# Mutating a minibinder against a pyridoxamine 5'-phosphate oxidase family protein

The target is a pyridoxamine 5'-phosphate oxidase family protein from Microlunatus.

Target sequence: MDEHAAGPAGDRAETGDNRAETGEISVLTPDECWQFVDAATIGRVGFVADDAVQIIPVNYLVADGILIRTLPDGVIAAQAGQPVAFHVDYHDASGIGWSVLMHGPLLEVDAIELDRIDNPGRVLPWAGGRRDRFLRLQPTDITGRRVHRIRNT

Starting binder sequence: SDYVVRLTFEDGSTIDIDADDILFKYFKLEGFYTGSFLVDIEDDDGDEYDLFGSLIFDGNKLALHELYLQDDNDNYEKEDDVEVELVKK

This is the structural model for those sequences.
Amino acid sequence: MDEHAAGPAGDRAETGDNRAETGEISVLTPDECWQFVDAATIGRVGFVADDAVQIIPVNYLVADGILIRTLPDGVIAAQAGQPVAFHVDYHDASGIGWSVLMHGPLLEVDAIELDRIDNPGRVLPWAGGRRDRFLRLQPTDITGRRVHRIRNT
Amino acid sequence: SDYVVRLTFEDGSTIDIDADDILFKYFKLEGFYTGSFLVDIEDDDGDEYDLFGSLIFDGNKLALHELYLQDDNDNYEKEDDVEVELVKK
């Protein structure tokens, strides 16, 4: 006996040929932006140095803002106390995904605050390496967009 | 964990990352896990780099999303054409 053509959600959800990779753009709310950012692991810090825009990838953790781990005397650490941009995204090969941009000052993180966050291996891999300076971006704004697959209804 | 994540580069060389050194988080809204790692590596000349990346795991397939090699001056190179697999030790 063949399966019934009108199976569960057959008319509502699927017609059998859902191979199109088309997307629709929507604007994210701040809460949605934070949900996406909290799930990702690499972002990019943007700032002006030496009359040029710099864009540098970093690991990060969402911990009352964006916590990053960087070189103690590196170019990102030189921006401590200054406003920066921070960008995070994820897109698959077909361009479906999301993008979030935020701005705010990079701030020092003291040892007591780090101790509250410290869960080795949780979000920032523990390597005992050279990038042992922590800074927190305190966002003053956050915006984002999502490209999602269009489904027949 | 009894697993490593093996990165295989174009030249056939590999780097193994202990799965216990990878922080995985479940992204409920999209239904997959994201992983992050950062490892210190050294080239043949003794120069040190940070290799860091992100992984996506949907319960079946493991994929490398982004991978960067970064030096002590924050110069970086995005690493492309790297294969990833989960390997039991």
């Amino acid at each position: 006996m063949d399966e019934h053509a009108a199976g569960p959600a057959g008319d509502r959800a699927e017609t059998g040929d859902n191979r199109a990779e088309t997307g629709e753009i929507s604007v994210l709310t701040p809460d949605e932006c934070w949900q996406f950012v909290d799930a990702a692991t690499i972002g990019r810090v943007g700032f002006v140095a030496d009359d040029a825009v710099q864009i540098i990838p970093v690991n990060y953790l969402v911990a009352d803002g964006i916590l990053i781990r960087t070189l103690p005397d590196g170019v990102i650490a030189a921006q401590a106390g200054q406003p920066v941009a921070f960008h995070v995204d994820y897109h698959d090969a077909s361009g479906i995904g999301w993008s979030v941009l935020m701005h705010g000052p990079l701030l020092e993180v003291d040892a007591i605050e780090l101790d509250r966050i410290d869960n080795p291996g949780r979000v920032l891999p523990w390597a005992g390496g050279r990038r042992d300076r922590f800074l927190r971006l305190q966002p003053t704004d956050i915006t984002g967009r999502r490209v999602h697959r269009i489904r027949n209804t | 964990s009894d697993y490593v994540v093996r990165l295989t580069f174009e030249d056939g060389s590999t780097i193994d990352i202990d799965a216990d050194d990878i922080l995985f988080k479940y992204f409920k809204l999209e239904g997959f896990y994201t992983g992050s790692f950062l490892v210190d590596i050294e080239d043949d000349d003794g120069d040190e780099y940070d290799l860091f990346g992100s992984l996506i795991f949907d319960g079946n397939k493991l994929a490398l999303h982004e991978l960067y090699l970064q030096d002590d001056n924050d110069n970086y190179e995005k690493e492309d054409d790297v294969e990833v697999e989960l390997v039991k030790k």

All structures and binding outcomes here are computed predictions, not laboratory measurements.

What happens when the binder takes two mutations, leucine 29 to glycine and aspartate 50 to proline? Predicted binding is much weaker, so the starting design remains the parent, the best design so far and the base for each new mutant. Gly29 loses contact with target Phe36, and Pro50 gives up a salt bridge to target Arg131. Proline may also distort the strand it sits in.

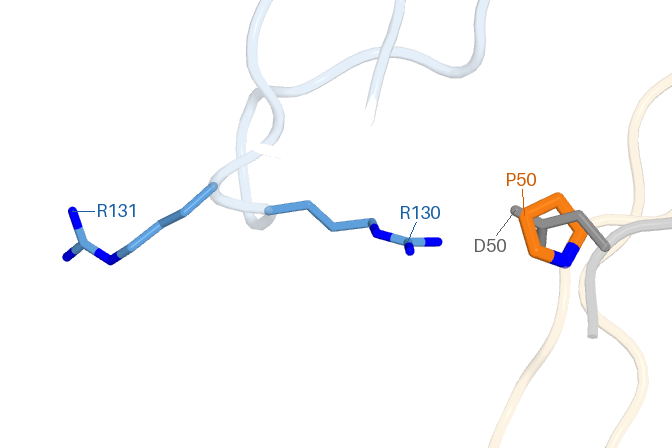
Binder aspartate 50 to proline near target Arg130 and Arg131, with the old side chain gray, the new one orange and target residues blue. Each close-up shows one of several predicted models, with close polar atoms joined by dashes; some don't hold up in repeat predictions, and the text doesn't count them.

What about glutamate 30 to phenylalanine with glutamate 79 to leucine? Predicted binding is stronger, and this mutant becomes the parent. Binder loop position 30 trades a salt bridge with target Arg146 for contact with target Phe36 and Trp98, while binder Lys25 gains a salt bridge to target Asp38. Position 79 has no steady contact before or after, so the new aromatic packing is the likelier cause.

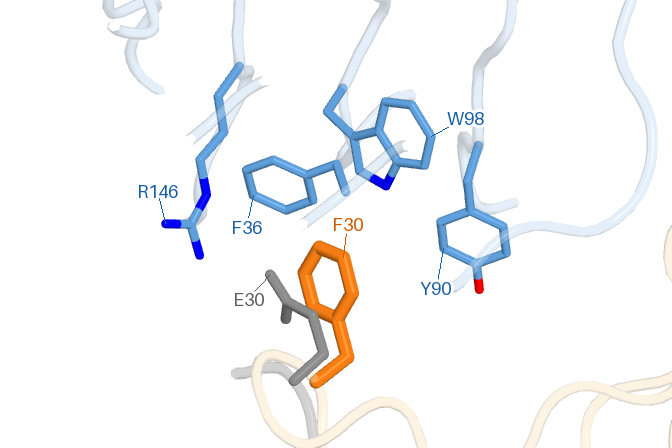
Binder glutamate 30 to phenylalanine, with target Phe36, Tyr90, Trp98 and Arg146.

How does the binder fare with glutamine 70 to phenylalanine and tyrosine 76 to aspartate? It is predicted to bind much more weakly. Binder Gln70 hydrogen bonds to the target's Arg131 and Pro57 backbone, and binder Tyr76 to the target's Ile55 backbone. Both replacements touch target Pro57 but make none of these bonds, which suggests that packing alone cannot stand in for them.

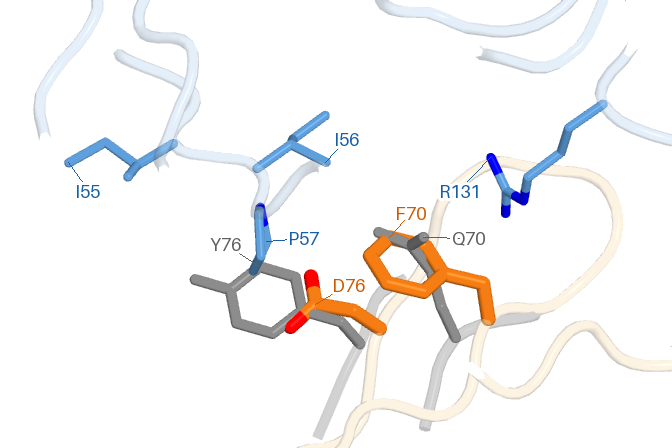
Binder glutamine 70 to phenylalanine and tyrosine 76 to aspartate, with target Ile55, Ile56, Pro57 and Arg131.

What do leucine 38 to phenylalanine and aspartate 50 to tyrosine do? They weaken predicted binding. Binder position 38 shifts from target Pro125 to Arg69, and Tyr50 rests against target Leu71 in place of salt bridges to target Arg130 and Arg131. Binder Tyr76 also loses its hydrogen bond. A neutral ring probably suits the two arginines less well than an acid.

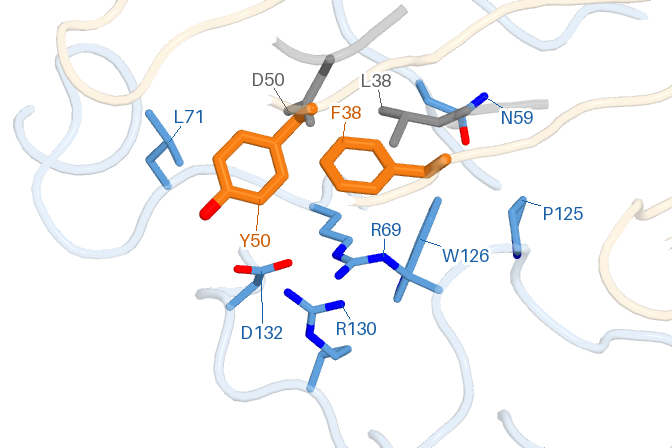
Binder leucine 38 to phenylalanine and aspartate 50 to tyrosine, with target residues including Arg69, Leu71, Pro125 and Arg130.

And glutamate 48 to lysine with phenylalanine 52 to leucine? Predicted binding is about the same, and the parent stays. Binder Leu52 covers the same target patch as the ring it replaces: Ile42, Pro57, Val58 and Asn59. Binder Lys48 still lies against target Arg130 despite the reversed charge. Position 52 seems able to manage with a hydrophobic side chain that is not aromatic.

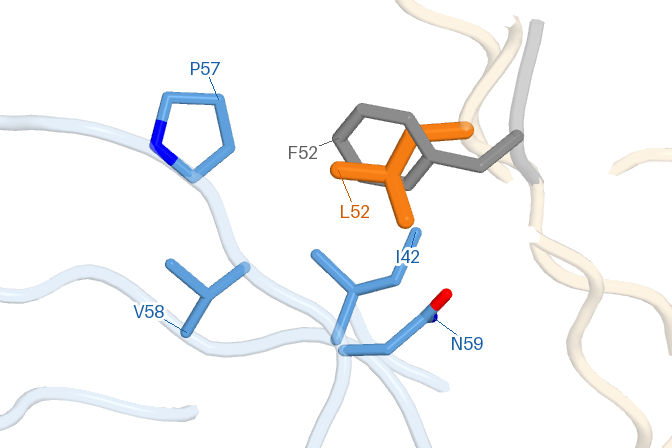
Binder phenylalanine 52 to leucine, with target Ile42, Pro57, Val58 and Asn59.

What comes of leucine 38 to valine and phenylalanine 52 to tyrosine? The result is weaker predicted binding. Binder Val38 still meets target Pro125, and Tyr52 keeps the old contacts while adding a hydrogen bond to the backbone of target Pro57. The contacts do not explain the loss.

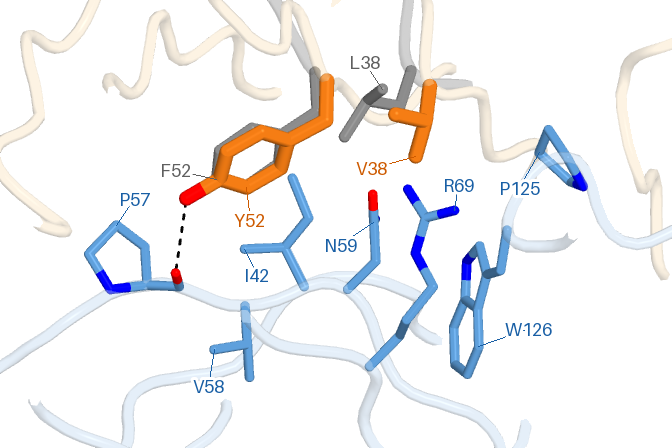
Binder phenylalanine 52 to tyrosine and leucine 38 to valine, with target residues including Ile42, Pro57 and Pro125.

How do tyrosine 49 to lysine and tyrosine 76 to leucine compare with the parent? Predicted binding is far weaker. Binder Lys49 loses a backbone hydrogen bond to target Arg130. Binder Leu76 still sits against target Ile56 and Pro57, but its side chain cannot donate a hydrogen bond to the backbone of target Ile55. Either missing bond could contribute.

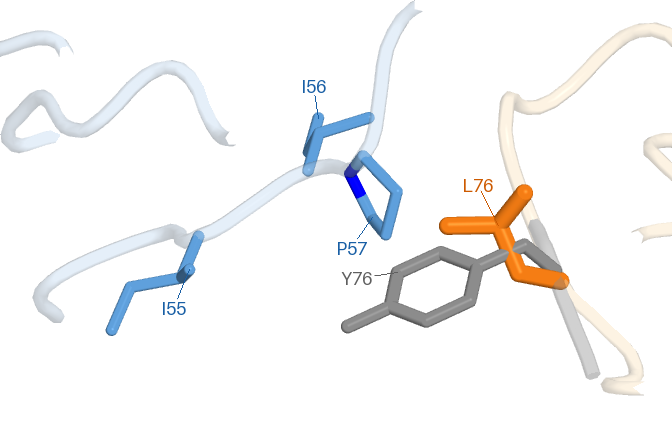
Binder tyrosine 76 to leucine, with target Ile55, Ile56 and Pro57.

What if the mutations are leucine 38 to serine and aspartate 74 to glutamate? Binding is predicted to be stronger, and both are carried forward. Binder Ser38 hydrogen bonds to target Arg69 and touches target Trp126. Position 74 gives up a salt bridge to target Arg131 but keeps its bond to the target's Val75 backbone, adding others to the target's Thr70 and Ile76 backbone. Glutamate's extra reach plausibly suits this loop, though the serine may share the credit.

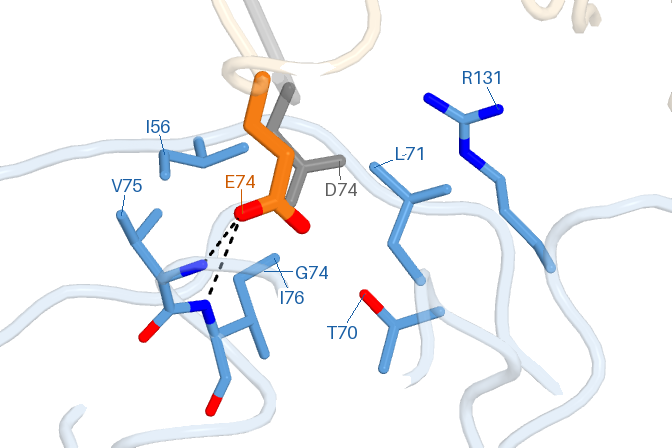
Binder aspartate 74 to glutamate, with target residues including Thr70, Val75, Ile76 and Arg131.

What is the effect of glutamate 48 to isoleucine with serine 54 to asparagine? Predicted binding weakens. Binder Asn54 adds a hydrogen bond to target Thr41, but Ile48 cannot keep the salt bridge to target Arg130, and binder Asp40 and Tyr49 lose their hydrogen bonds to that arginine. Since lysine is tolerated at 48 in an earlier parent, the wider disturbance or the bulkier residue at 54 may matter more than the charge.

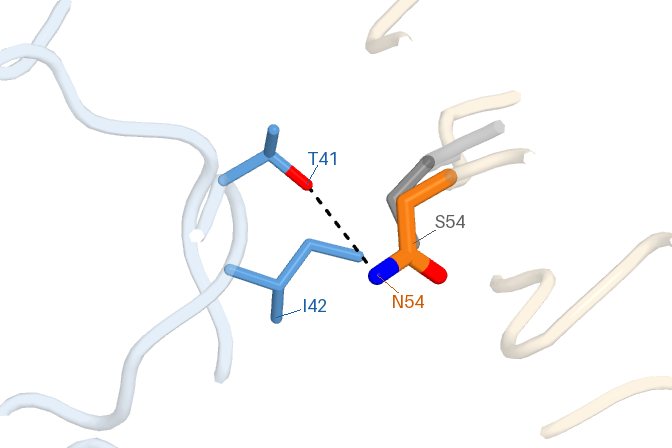
Binder serine 54 to asparagine, with target Thr41 and Ile42.

How about phenylalanine 30 to methionine and glutamine 70 to valine? This mutant is predicted to bind more weakly. Binder Met30 keeps contact with target Phe36 and exchanges target Ala39 for Tyr90, while Val70 loses the hydrogen bond to target Arg131. The salt bridge from binder Lys25 to target Asp38 also goes. The cost may lie in these polar contacts, the missing ring, or both.

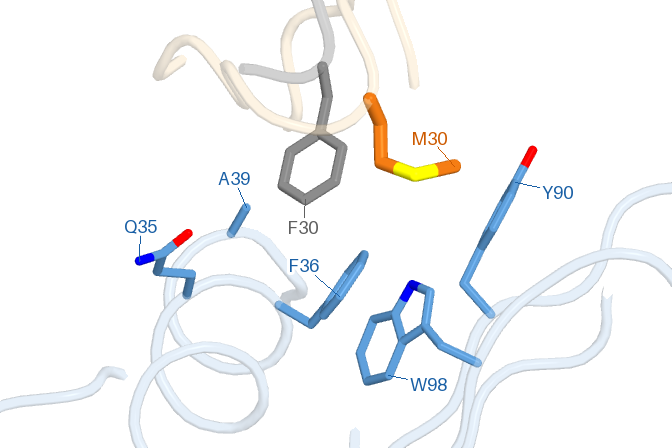
Binder phenylalanine 30 to methionine, with target Gln35, Phe36, Ala39, Tyr90 and Trp98.

What follows from serine 36 to valine and serine 54 to histidine? Predicted binding becomes much weaker. The two binder serines lie against target Thr41 and Ile42, respectively. Their replacements touch more of the target, yet binder Thr34 loses its hydrogen bond to the backbone of target Ala39. Larger side chains may be crowding a close fit.

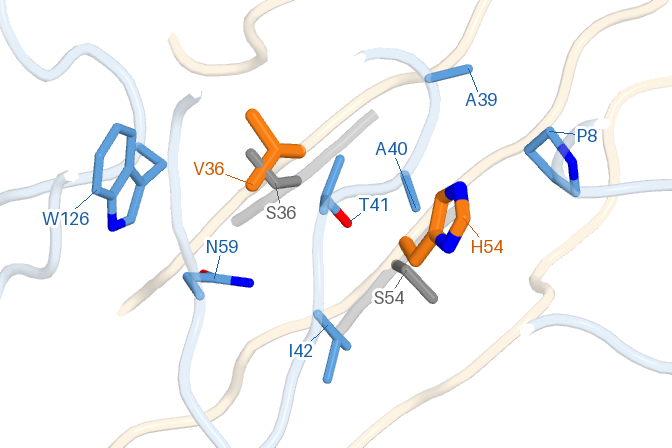
Binder serine 36 to valine and serine 54 to histidine, with target residues including Ala39, Thr41 and Ile42.

Where do aspartate 40 to glycine and glutamate 66 to aspartate lead? They lead to weaker predicted binding. Binder Gly40 has no side chain to keep the salt bridge and hydrogen bond with target Arg130. Binder Asp66 retains its charge but loses the salt bridge to target Arg44, presumably because it is too short. Either loss could account for the result.

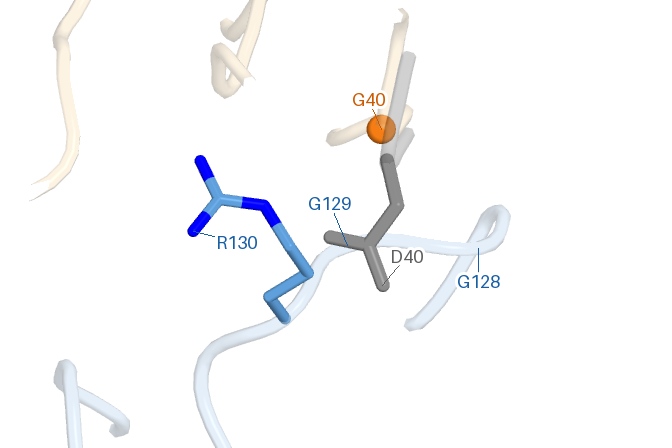
Binder aspartate 40 to glycine, with target Gly128, Gly129 and Arg130.

How does a mutant with glutamate 48 to aspartate and glycine 53 to tryptophan behave? Its predicted binding is far weaker. Binder Asp48 keeps the salt bridge to target Arg130, although binder Tyr49 loses its backbone bond there. Trp53, like the glycine, only grazes target Ile42 and Asn59. These contacts explain little of so large a drop, but the bulky ring might strain the binder's sheet.

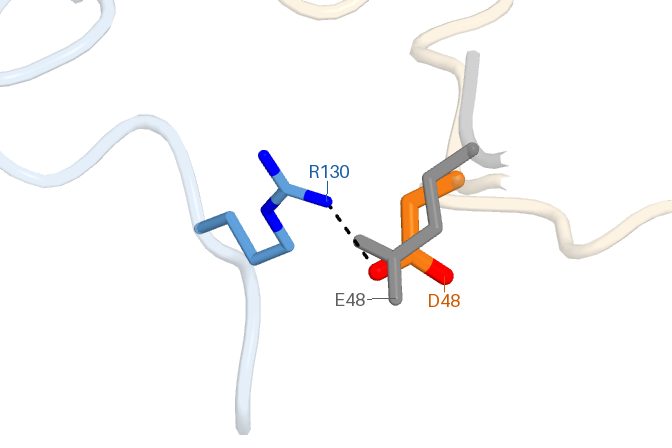
Binder glutamate 48 to aspartate, with target Arg130.

What about phenylalanine 27 to aspartate with tyrosine 76 to tryptophan? Predicted binding strengthens, making this the new parent. Binder Trp76 keeps both the hydrogen bond to the target's Ile55 backbone and the packing against target Ile56 and Pro57, perhaps to better effect with its broader ring. Binder Asp27 stays beside target Ala39 but leaves target Asp38, while binder Leu23 and Phe30 pick up target Val123 and Tyr90, respectively. Either mutation may be responsible.

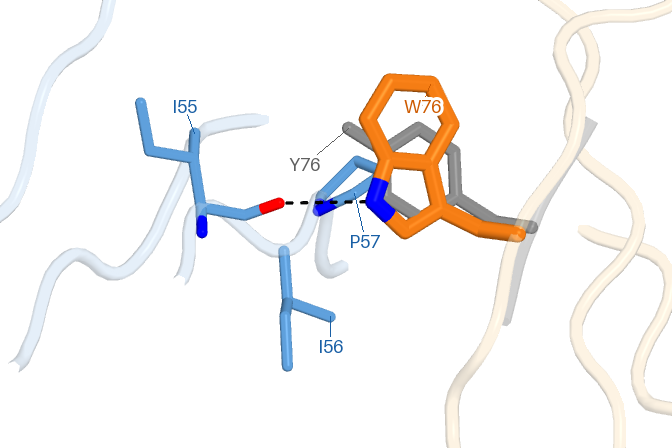
Binder tyrosine 76 to tryptophan, with target Ile55, Ile56 and Pro57.

What do phenylalanine 30 to tryptophan and threonine 34 to tyrosine bring? Predicted binding is essentially unchanged, so the parent is kept. Binder Trp30 adds target Phe36 and Gly97 to its neighbors, while Tyr34 trades the hydrogen bond to the target's Ala39 backbone for packing against target Ala39, Ala40 and Tyr90. Gains and losses may cancel.

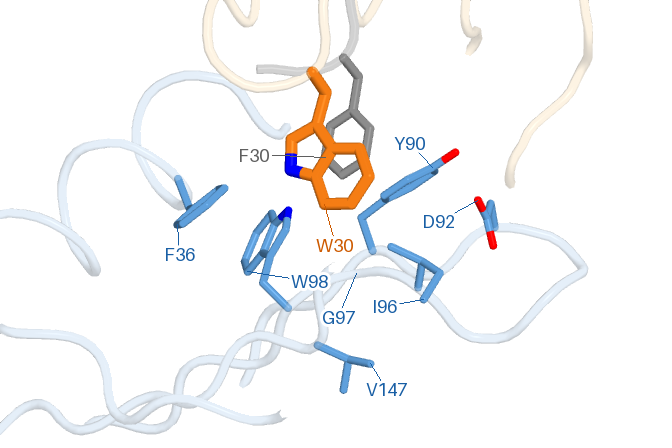
Binder phenylalanine 30 to tryptophan, with target residues including Phe36, Tyr90, Ile96 and Trp98.

And lysine 25 to glutamate with tyrosine 68 to threonine? Binding is predicted to be much weaker. Binder Lys25 pairs with target Asp38, whereas Glu25 puts a like charge beside it, probably unfavorable despite a new salt bridge to target Arg122. The smaller binder Thr68 also loses target Ile42, keeping only target Pro57.

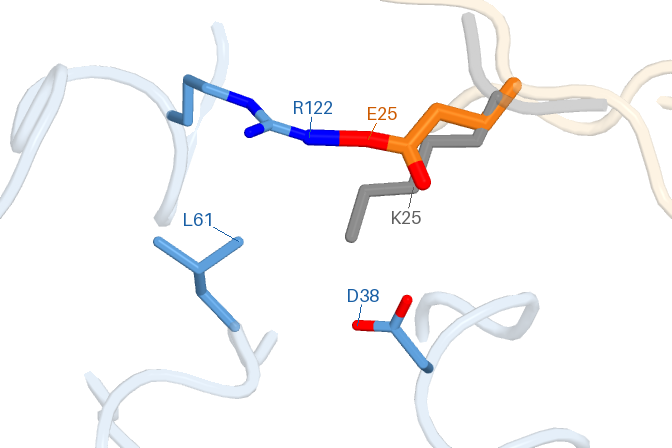
Binder lysine 25 to glutamate, with target Asp38, Leu61 and Arg122.

How do phenylalanine 52 to glutamate and serine 54 to threonine fare? They make predicted binding far weaker. Binder Glu52 only skims the target patch around Ile42 and Pro57, a largely nonpolar surface that likely suits a charge poorly. Binder Thr54 gains a hydrogen bond to target Thr41 but comes away from target Ile42.

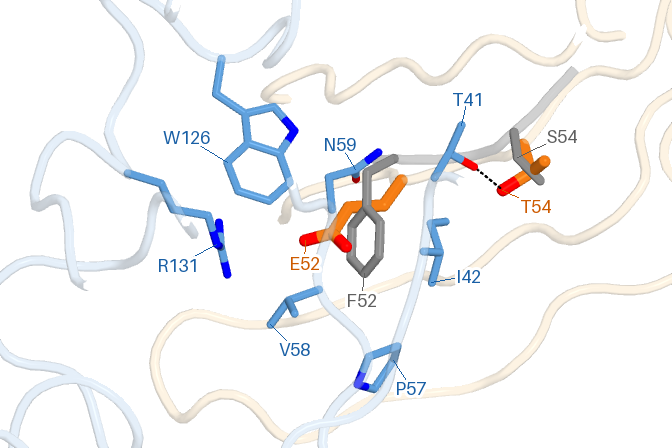
Binder phenylalanine 52 to glutamate and serine 54 to threonine, with target residues including Thr41, Ile42, Pro57 and Val58.

What happens with phenylalanine 32 to methionine and glutamate 66 to aspartate? Predicted binding is weaker. Binder Met32 loses the ring's contact with target Tyr90, and Asp66 again misses the salt bridge to target Arg44. The repeat suggests that length matters at 66, though this mutation never appears alone.

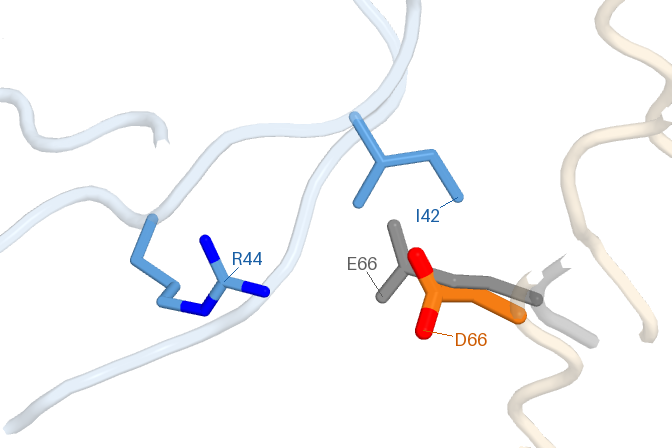
Binder glutamate 66 to aspartate, with target Ile42 and Arg44.

The best design overall combines phenylalanine 27 to aspartate, glutamate 30 to phenylalanine, leucine 38 to serine, aspartate 74 to glutamate, tyrosine 76 to tryptophan and glutamate 79 to leucine. Its predicted binding is much stronger than the starting design's, and its interface is modelled with confidence.

Final binder sequence: SDYVVRLTFEDGSTIDIDADDILFKYDKLFGFYTGSFSVDIEDDDGDEYDLFGSLIFDGNKLALHELYLQDDNENWEKLDDVEVELVKK

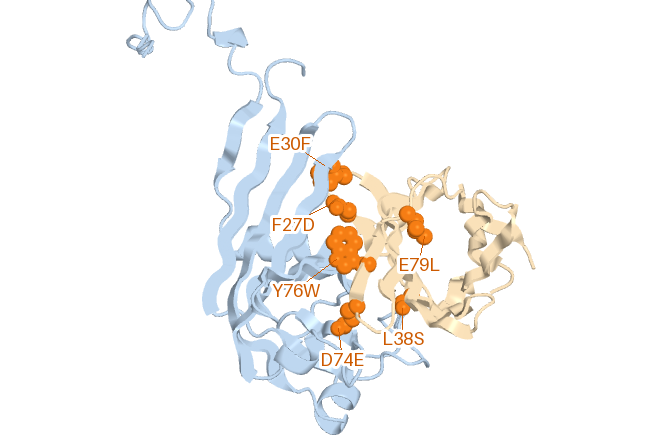
The final complex, with the target pale blue, the binder pale orange and side chains that differ from the start as orange spheres.

So what does this target want from a binder? Because the mutations come in pairs, each preference is an inference. The predictions favor an aromatic residue at binder position 30 near target Tyr90 and Trp98, phenylalanine or leucine at 52 against target Ile42 and Pro57, and a ring at 76 that can donate a hydrogen bond to the target's Ile55 backbone. They also favor acids at 40 and 50 for target Arg130 and Arg131, glutamate at 66 for target Arg44, and lysine at 25 for target Asp38. Binder Ser38, Gln70 and Glu74 supply further hydrogen bonds.

The predictions disfavor added bulk at binder positions 36, 53 and 54, an acid at 25 or 52, and a shorter acid at 66. They also go against replacements at 70 and 76 that give up hydrogen bonds, even when the new side chain still rests against the target.